# Editing an antibody Fv against a NifU C-terminal domain protein

The target is a NIF system FeS cluster assembly NifU C-terminal domain-containing protein.

Target sequence: MREKVIQVLEQVRPFLQRDGGDVEFVDVDENGVVKVKLRGACGSCPGALYTLKNGIERTLKQHVPEVKEVVRVE

Starting Fv, numbered sequentially along each chain: VH: EVQLVESGGGLVQPGGSLRLSCAASGFTISNLYMHWVRQAPGKGLEWVAYINPGRGSTDYADSVKGRFTISADTSKNTAYLQMNSLRAEDTAVYYCSRDDEDLSFIRPLAYWGQGTLVTVSS VL: DIQMTQSPSSLSASVGDRVTITCRASQAIKNAVAWYQQKPGKAPKLLIYAAALLQSGVPSRFSGSGSGTDFTLTISSLQPEDFATYYCQSLDKKATFGQGTKVEIK

Predicted structure:
């Protein structure tokens, strides 16, 4: 699970980076809760970060079925 | 269910004008990238234009810039392609397409309409 | 603008064959590539995005790989419903398509 999560996040990172953002893998627990640090384009507006988190979560769930949710950490 | 329905295609003479419509249902177009992609008979796909109504963002392929205008009416949930100064090489099936709302930072063309045929002939 | 060049322009294959289609970008675009399938008289269908991520509902015999300028779509065991034309597309800039690869029954 952990290796697959990291692989999928690495495929997503270039798209965030082209807009000035990024995503960093922090951890994944035995229940499938993935922790990430997330930076959006225009200085990390809360609404924009919520939209990015939802897209990353959907992508992870599609490709790593064991993933239950994605949470942002600071 | 997401659905895109193009209309407004037909036969037109060179130099003429035509307006295509893309009626959307199952989602709201106000904050998504809507695209037009065309395919000449027996040829490949060619991207034409996009609009994001919420961001006020548009862009065009060089082959149509200055002649085509993409627009949207969010109250009717419809995107439009105004085509002016039409040429024979504009003959194509015109598809309306939309990216995935959650994958808007990646913007793959996840949803497509059935297409509408535009024929530019004397 | 980015140009996408597909190879081959067409190929003939049998059911069960492994099929490989390549796409080359005129500039490095990291993994900003999508792949589409199109059958005659139908709209294109998204198969793969971000070079290697399989779209929901697409069979696992489809896979994508590549980074930078060289990208590959692979069908591991060709099925009768896979005879179609395939397009790559740049996601890095304007949505530039390759010229297509027609996969025909042998």
């Amino acid at each position: 699970m952990r290796e697959k999560v990291i692989q999928v996040l690495e495929q997503v990172r270039p798209f965030l980076q082209r807009d000035g953002g990024d995503v960093e893998f922090v951890d994944v627990d035995e229940n499938g809760v993935v922790k990430v640090k997330l930076r959006g384009a225009c200085g990390s507006c809360p609404g924009a970060l919520y939209t990015l988190k939802n897209g990353i979560e959907r992508t992870l769930k599609q490709h790593v079925p064991e993933v239950k949710e994605v949470v942002r950490v600071e | 269910e997401v659905q895109l329905v193009e209309s407004g295609g037909g036969l037109v003479q060179p130099g003429g004008s035509l307006r295509l419509s893309c009626a959307a249902s199952g989602f709201t177009i106000s904050n998504l990238y809507m695209h037009w992609v065309r395919q000449a008979p027996g040829k490949g796909l060619e991207w034409v234009a996009y609009i994001n109504p919420g961001r006020g963002s548009t862009d065009y392929a060089d082959s149509v810039k200055g002649r085509f205008t993409i627009s949207a009416d969010t109250s009717k949930n419809t995107a439009y392609l105004q085509m002016n100064s039409l040429r024979a090489e504009d003959t194509a099936v015109y598809y309306c397409s939309r990216d995935d709302e959650d994958l808007s930072f990646i913007r793959p063309l996840a949803y497509w309409g059935q297409g509408t045929l535009v024929t530019v002939s004397s | 603008d980015i140009q996408m060049t597909q190879s081959p322009s067409s190929l003939s294959a049998s059911v069960g064959d492994r099929v490989t289609i390549t796409c080359r970008a005129s500039q490095a675009i990291k993994n900003a590539v999508a792949w589409y399938q199109q059958k005659p008289g139908k709209a294109p269908k998204l198969l793969i995005y971000a070079a290697a991520l399989l779209q929901s509902g697409v069979p696992s015999r489809f896979s994508g790989s590549g980074s930078g300028t060289d990208f590959t779509l692979t069908i591991s065991s060709l099925q009768p419903e896979d005879f179609a034309t395939y397009y790559c597309q740049s996601l890095d800039k304007k949505a530039t398509f390759g010229q297509g690869t027609k996969v025909e029954i042998k």

All structures and binding outcomes here come from computation, not from measurement.

## Step 1: H:F105→D

H:F105→D is a loser for predicted binding, by a wide margin. In the starting design, which is the first running best, this heavy-chain CDR-H3 phenylalanine packs against V12, L16, L52 and G55 and makes a backbone hydrogen bond to R18. (Target residues carry no prefix; H: and L: mark the binder's heavy and light chains.)

With aspartate, the complex cannot be modelled with confidence. The likely reason is that a nonpolar patch suits a large hydrophobic ring, whereas a short, polar side chain covers little of it and gives up favorable contact with water to sit there. H:F105 stays.

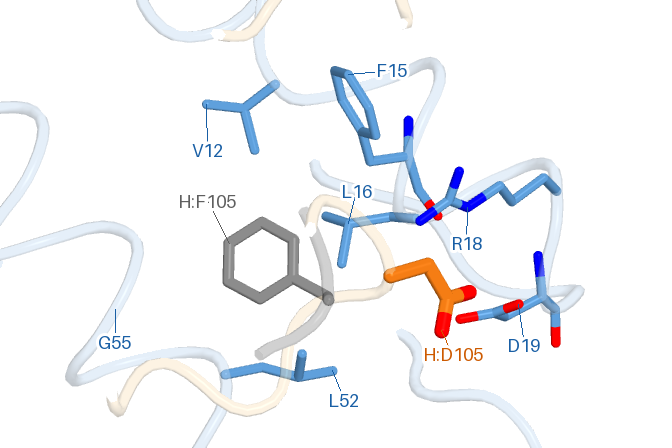
H:F105→D, laid onto the earlier design's pose near V12, F15, L16, R18, L52 and G55, with the old side chain in gray, the new one in orange and target residues in blue. Dashes in these pictures mark polar contacts in a single prediction; the text goes by what most predictions agree on, which may be fewer bonds.

## Step 2: H:D100→K

The H:D100→K variant is predicted to bind far less strongly than the running best. H:D100, also in CDR-H3, forms a salt bridge with R58, and the lysine variant has no reliable pose. Lysine cannot replace the carboxylate as a partner for arginine, which probably accounts for the loss. Bringing a positive charge near R58 may add repulsion as well. The aspartate is retained.

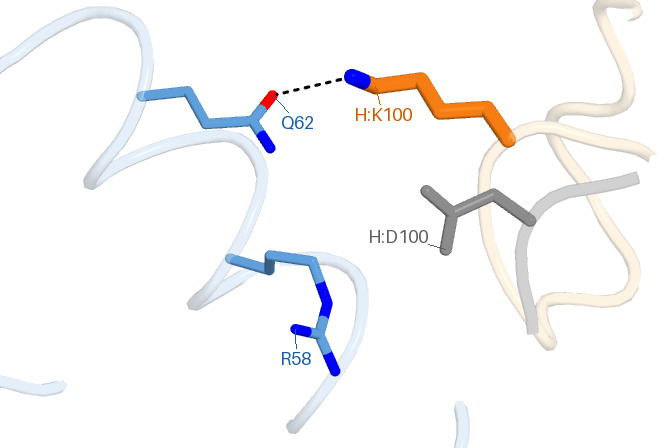
H:D100→K, shown with target residues R58 and Q62.

## Step 3: H:D100→W

H:D100→W greatly weakens predicted binding. Again the salt bridge to R58 is given up, and again no dependable complex emerges. Tryptophan can stack against arginine in other settings, but there is no sign that this compensates here. Since a neutral replacement fares poorly too, repulsion alone cannot explain both results. Their common feature is the missing acid, although both side chains are also larger than aspartate. The edit is dropped.

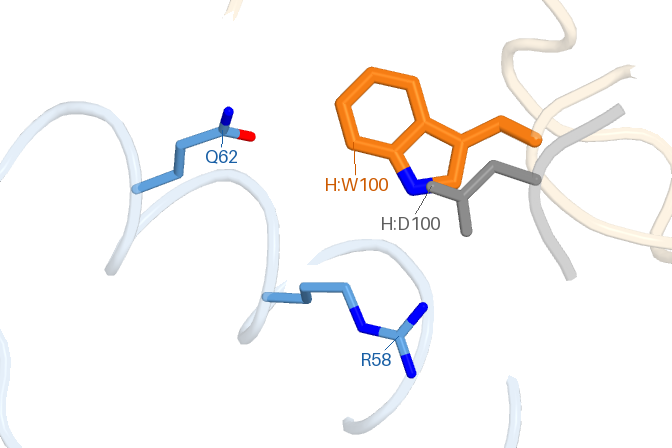
H:D100→W beside R58 and Q62 of the target.

## Step 4: L:A50→V

L:A50→V counts as a heavy loser for modelled binding. L:A50, in CDR-L2, packs against F15, a target ring also contacted by L:N31, L:A32, L:L91 and H:I106. With valine, the binder's placement becomes uncertain. Valine is more hydrophobic than alanine, but it branches close to the backbone, and the closely surrounded ring may leave no room for that bulk. Alanine remains.

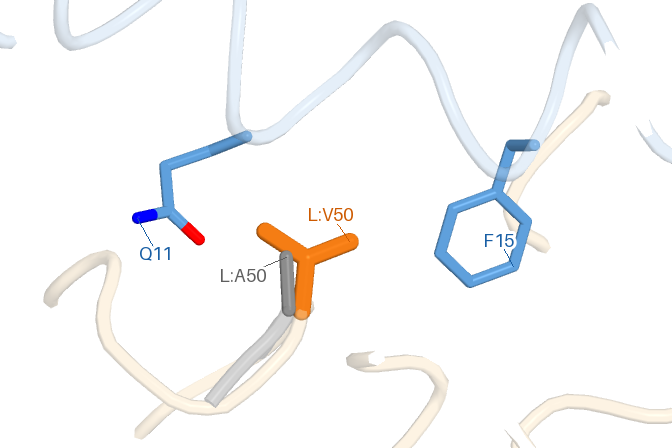
L:A50→V, with target residues Q11 and F15.

## Step 5: H:I106→V

The H:I106→V variant is expected to bind less strongly than the running best. This CDR-H3 position packs against F15 with either side chain, but elsewhere the backbone hydrogen bond from L:L54 to H63 disappears. Valine is one methylene group smaller than isoleucine, so it may support F15 less snugly and let the binder shift. Keeping a contact does not guarantee keeping its quality. H:I106 is kept.

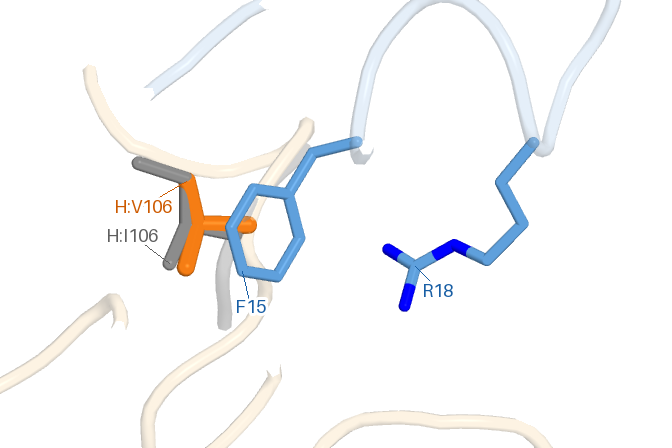
H:I106→V near target residues F15 and R18.

## Step 6: L:D92→E

L:D92→E leaves predicted binding essentially unchanged. The CDR-L3 aspartate only grazes R18, and the glutamate does the same. A longer acid might in principle reach the arginine, but no steady salt bridge forms, so the extra length appears to offer nothing. The running best keeps L:D92.

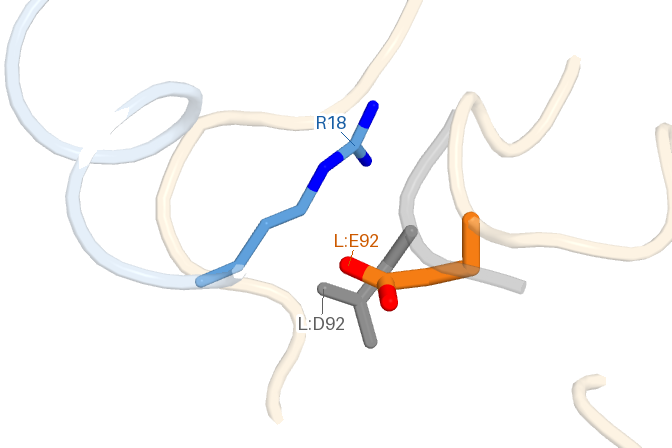
L:D92→E, shown with R18 of the target.

## Step 7: H:F105→N

In the predictions, H:F105→N is a loser by a large margin. The ring that lies against V12, L16, L52 and G55 gives way to a small amide, and no credible pose results. Asparagine resembles aspartate in size but is uncharged, so charge is unlikely to be the whole explanation for step 1. Both edits remove a broad hydrophobic surface and offer polar atoms in its place. Phenylalanine stays.

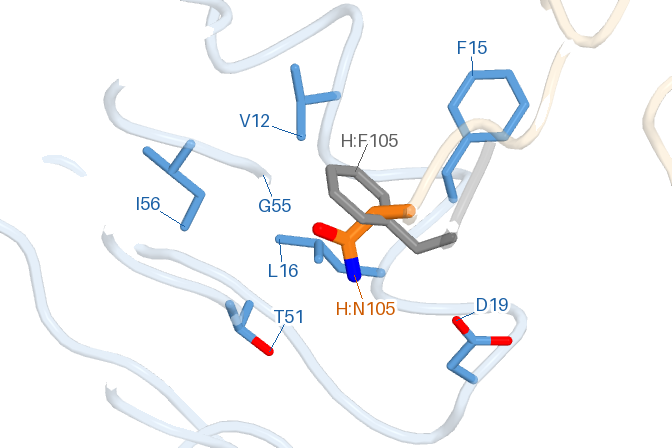
H:F105→N among target residues including V12, F15, L16, G55 and I56.

## Step 8: L:A50→G

The L:A50→G variant is computed to bind much less strongly than the running best. Glycine removes the methyl group that rests against F15, and the complex is no longer placed with confidence. It may leave a gap, and it also allows the backbone more freedom. Taken with step 4, this suggests a narrow size requirement: valine supplies too much side chain and glycine too little. L:A50 is retained.

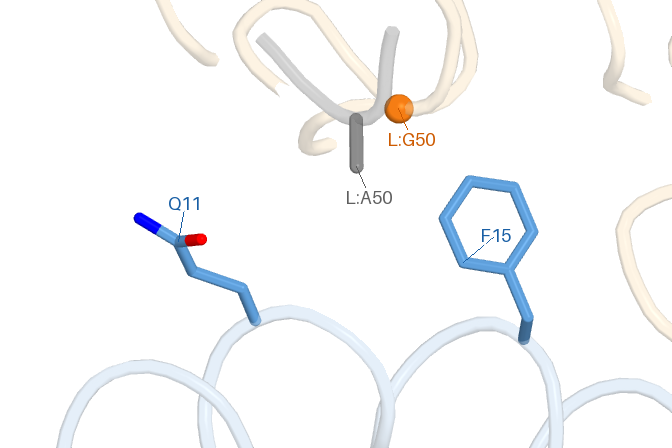
L:A50→G alongside target residues Q11 and F15.

## Step 9: H:D102→E

H:D102→E strengthens predicted binding. The original CDR-H3 aspartate both packs against R58 and forms a salt bridge with it. Glutamate preserves the salt bridge and packs against N54 instead.

Nearby contacts adjust as well. H:L103 now packs against G55, H:F105 trades its contact with G55 for one with F15, and L:L54 gains a backbone hydrogen bond to Q62. A plausible reading is that the longer side chain holds the charge pair while letting the loop settle more comfortably on the helical surface. Unlike the same substitution in step 6, this one acts on an acid that already has a firm partner. The variant becomes the running best.

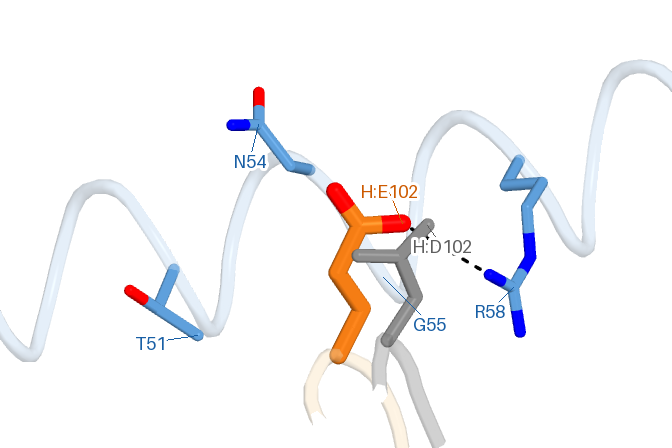
H:D102→E, with target residues T51, N54, G55 and R58.

## Step 10: H:N52→H

H:N52→H is about neutral for predicted binding. Neither asparagine nor histidine at this CDR-H2 position makes a lasting contact with the target. Belonging to a CDR does not by itself put a residue in the interface. The edit is not carried forward.

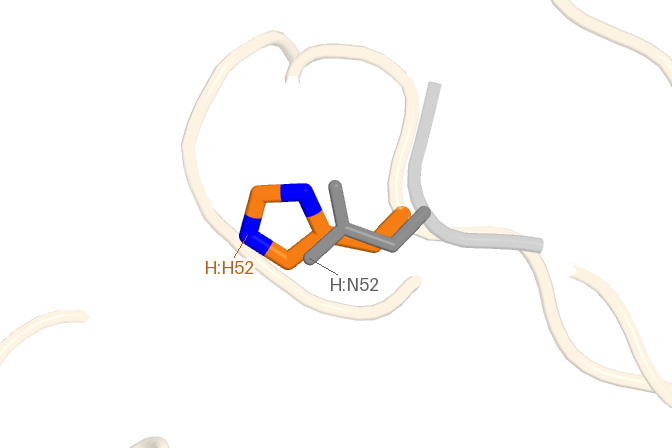
H:N52→H, with no target residue close enough to be drawn.

## Step 11: H:L103→M

The H:L103→M variant is modelled as binding less strongly than the running best. The CDR-H3 leucine packs against G55 and R58, whereas methionine merely brushes T59. The neighboring contact between H:F105 and F15 is also lost.

Because glycine has no side chain, G55 leaves a shallow spot on the helix that a branched leucine may cover well. Methionine is also hydrophobic, but it is unbranched and more flexible, and it apparently fails to settle there. Leucine stays.

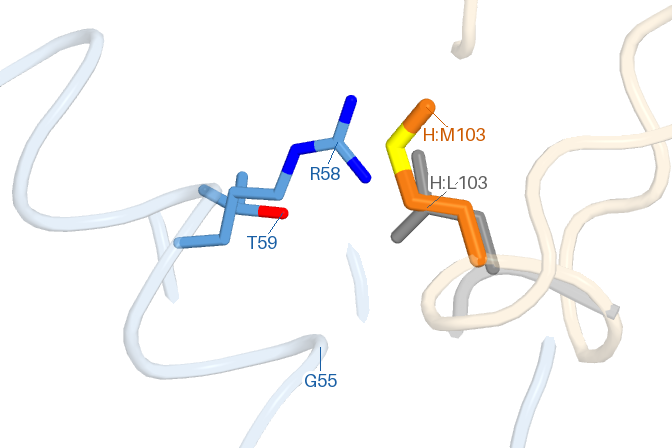
H:L103→M beside target residues G55, R58 and T59.

## Step 12: L:N31→I

L:N31→I weakens predicted binding. In the running best, this CDR-L1 asparagine donates a hydrogen bond to the backbone of Q11 and packs against F15. Isoleucine packs against Q11, P14 and F15, but its side chain cannot hydrogen-bond. Elsewhere, L:L53 gains contact with T59 and L:K30 loses contact with P14.

The added packing does not seem to repay the lost hydrogen bond, which may help fix the loop's position and satisfy a polar backbone group on the target. L:N31 is kept.

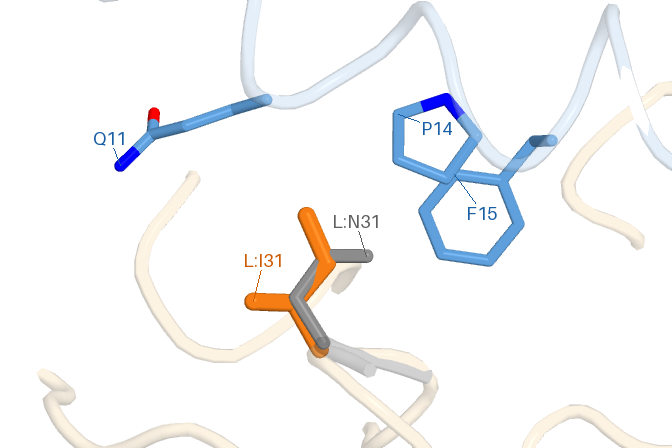
L:N31→I against Q11, P14 and F15 of the target.

## Step 13: H:F105→E

H:F105→E is a decided loser, with a large fall in expected binding. In the running best, the phenylalanine packs against V12, F15, L16 and L52 and retains its backbone hydrogen bond to R18. The glutamate variant yields no trustworthy pose. Its extra reach over aspartate and asparagine does not help, which supports the inference that this patch needs nonpolar bulk. The edit is discarded.

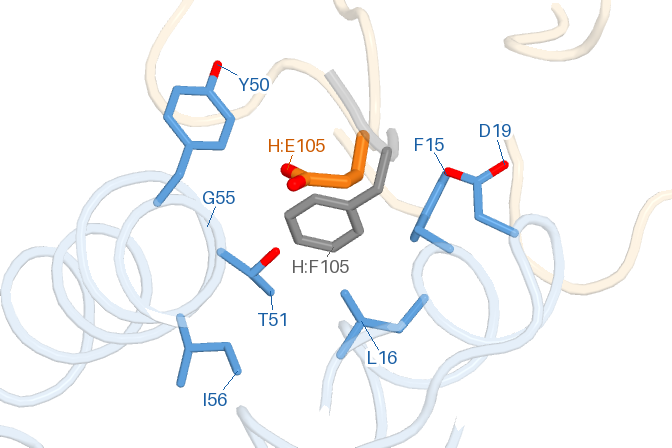
H:F105→E among target residues including F15, L16, D19, T51 and I56.

## Step 14: L:S56→D

The L:S56→D variant is predicted to bind about as strongly as the running best. Serine and aspartate at this CDR-L2 position each make only a glancing contact with Q62. At the rim of the interface, the new charge probably remains in water, where it neither helps nor costs much. Serine is retained.

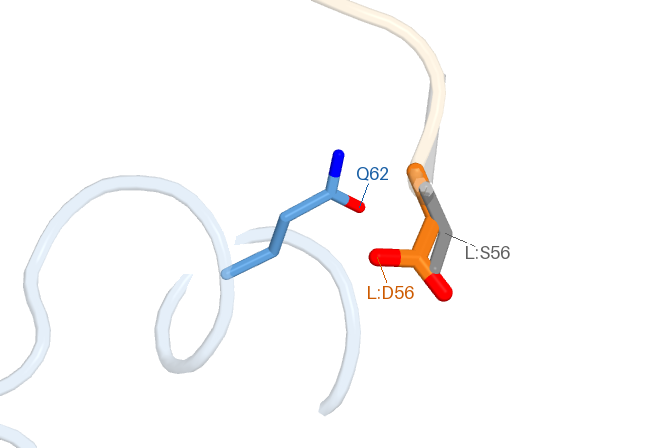
L:S56→D, shown with target residue Q62.

## Step 15: H:S104→Q

H:S104→Q leaves computed binding much as it was. Although it lies between H:L103 and H:F105 in CDR-H3, this position has no persistent target contact with either side chain. The contact between L:K30 and P14 is lost without an evident penalty, which suggests that it contributes little. The running best is unchanged.

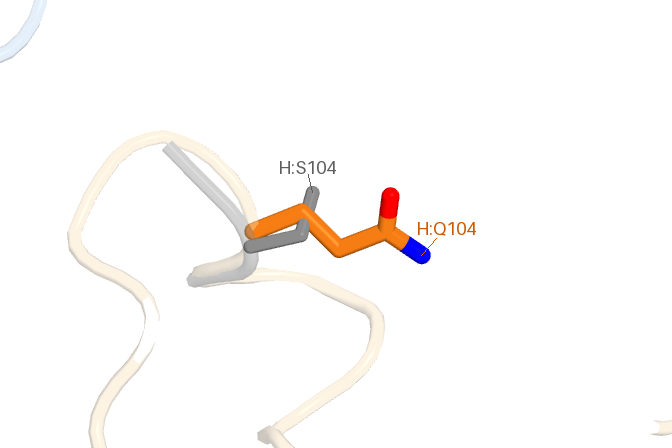
H:S104→Q, with no target residue near enough to appear.

## Step 16: H:D99→L

H:D99→L is a winner for predicted binding. Neither the aspartate nor the leucine makes a steady contact with the target, so the contacts do not explain the gain. The position lies at the start of CDR-H3, and replacing a charge with a hydrophobic group might alter how the loop is supported, but that is conjecture. The edit is carried forward into a new running best.

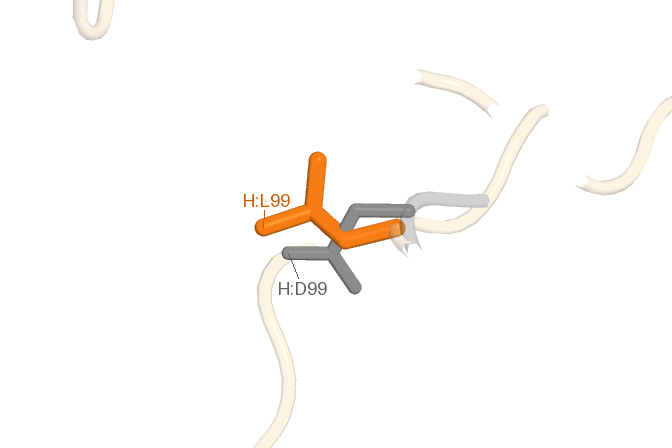
H:D99→L, with no target residue within drawing range.

## Step 17: L:K94→R

The L:K94→R variant is expected to bind roughly as strongly as the running best. The edit preserves a positive charge in CDR-L3, and neither side chain engages the target consistently, so little effect is unsurprising. Lysine stays.

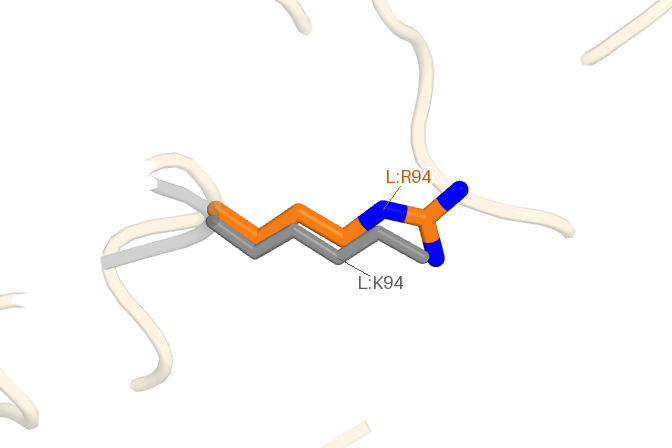
L:K94→R, with no target residue close enough to be shown.

## The resulting design

The best design overall carries H:D99→L/H:D102→E. It is predicted to bind far better than the starting design, though its modelled interface is only moderately confident.

Final sequence: VH: EVQLVESGGGLVQPGGSLRLSCAASGFTISNLYMHWVRQAPGKGLEWVAYINPGRGSTDYADSVKGRFTISADTSKNTAYLQMNSLRAEDTAVYYCSRLDEELSFIRPLAYWGQGTLVTVSS VL: DIQMTQSPSSLSASVGDRVTITCRASQAIKNAVAWYQQKPGKAPKLLIYAAALLQSGVPSRFSGSGSGTDFTLTISSLQPEDFATYYCQSLDKKATFGQGTKVEIK

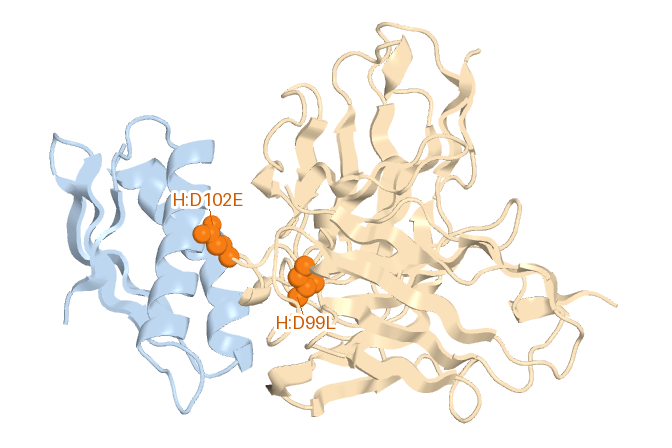
The whole final complex, with the target in pale blue, the binder in pale orange and the side chains changed by H:D99→L/H:D102→E as orange spheres.

## What the target wants from a binder

The predictions favor closely fitted hydrophobic packing on the target's helical face. H:F105 supplies a large nonpolar ring for V12, F15, L16 and L52. Around F15, isoleucine is preferred to valine at H:106, and alanine to both valine and glycine at L:50. Leucine suits H:103, over G55, better than methionine does.

They also favor specific polar partners: aspartate at H:100 and glutamate at H:102 for R58, and asparagine at L:31 for the Q11 backbone. Leucine is preferred to aspartate at H:99, for reasons that remain unclear. The final model includes a salt bridge from H:R107 to D19 and backbone hydrogen bonds from L:L54 to Q62 and H63, but neither binder position is tested directly.

The edits to avoid, on these predictions, are those that put polar groups at H:105, remove the acid at H:100, change the size of L:A50 or trade the L:N31 hydrogen bond for packing. The substitutions tried at H:52, H:104, L:56, L:92 and L:94, all with little or no target contact, are tolerated but bring no predicted gain.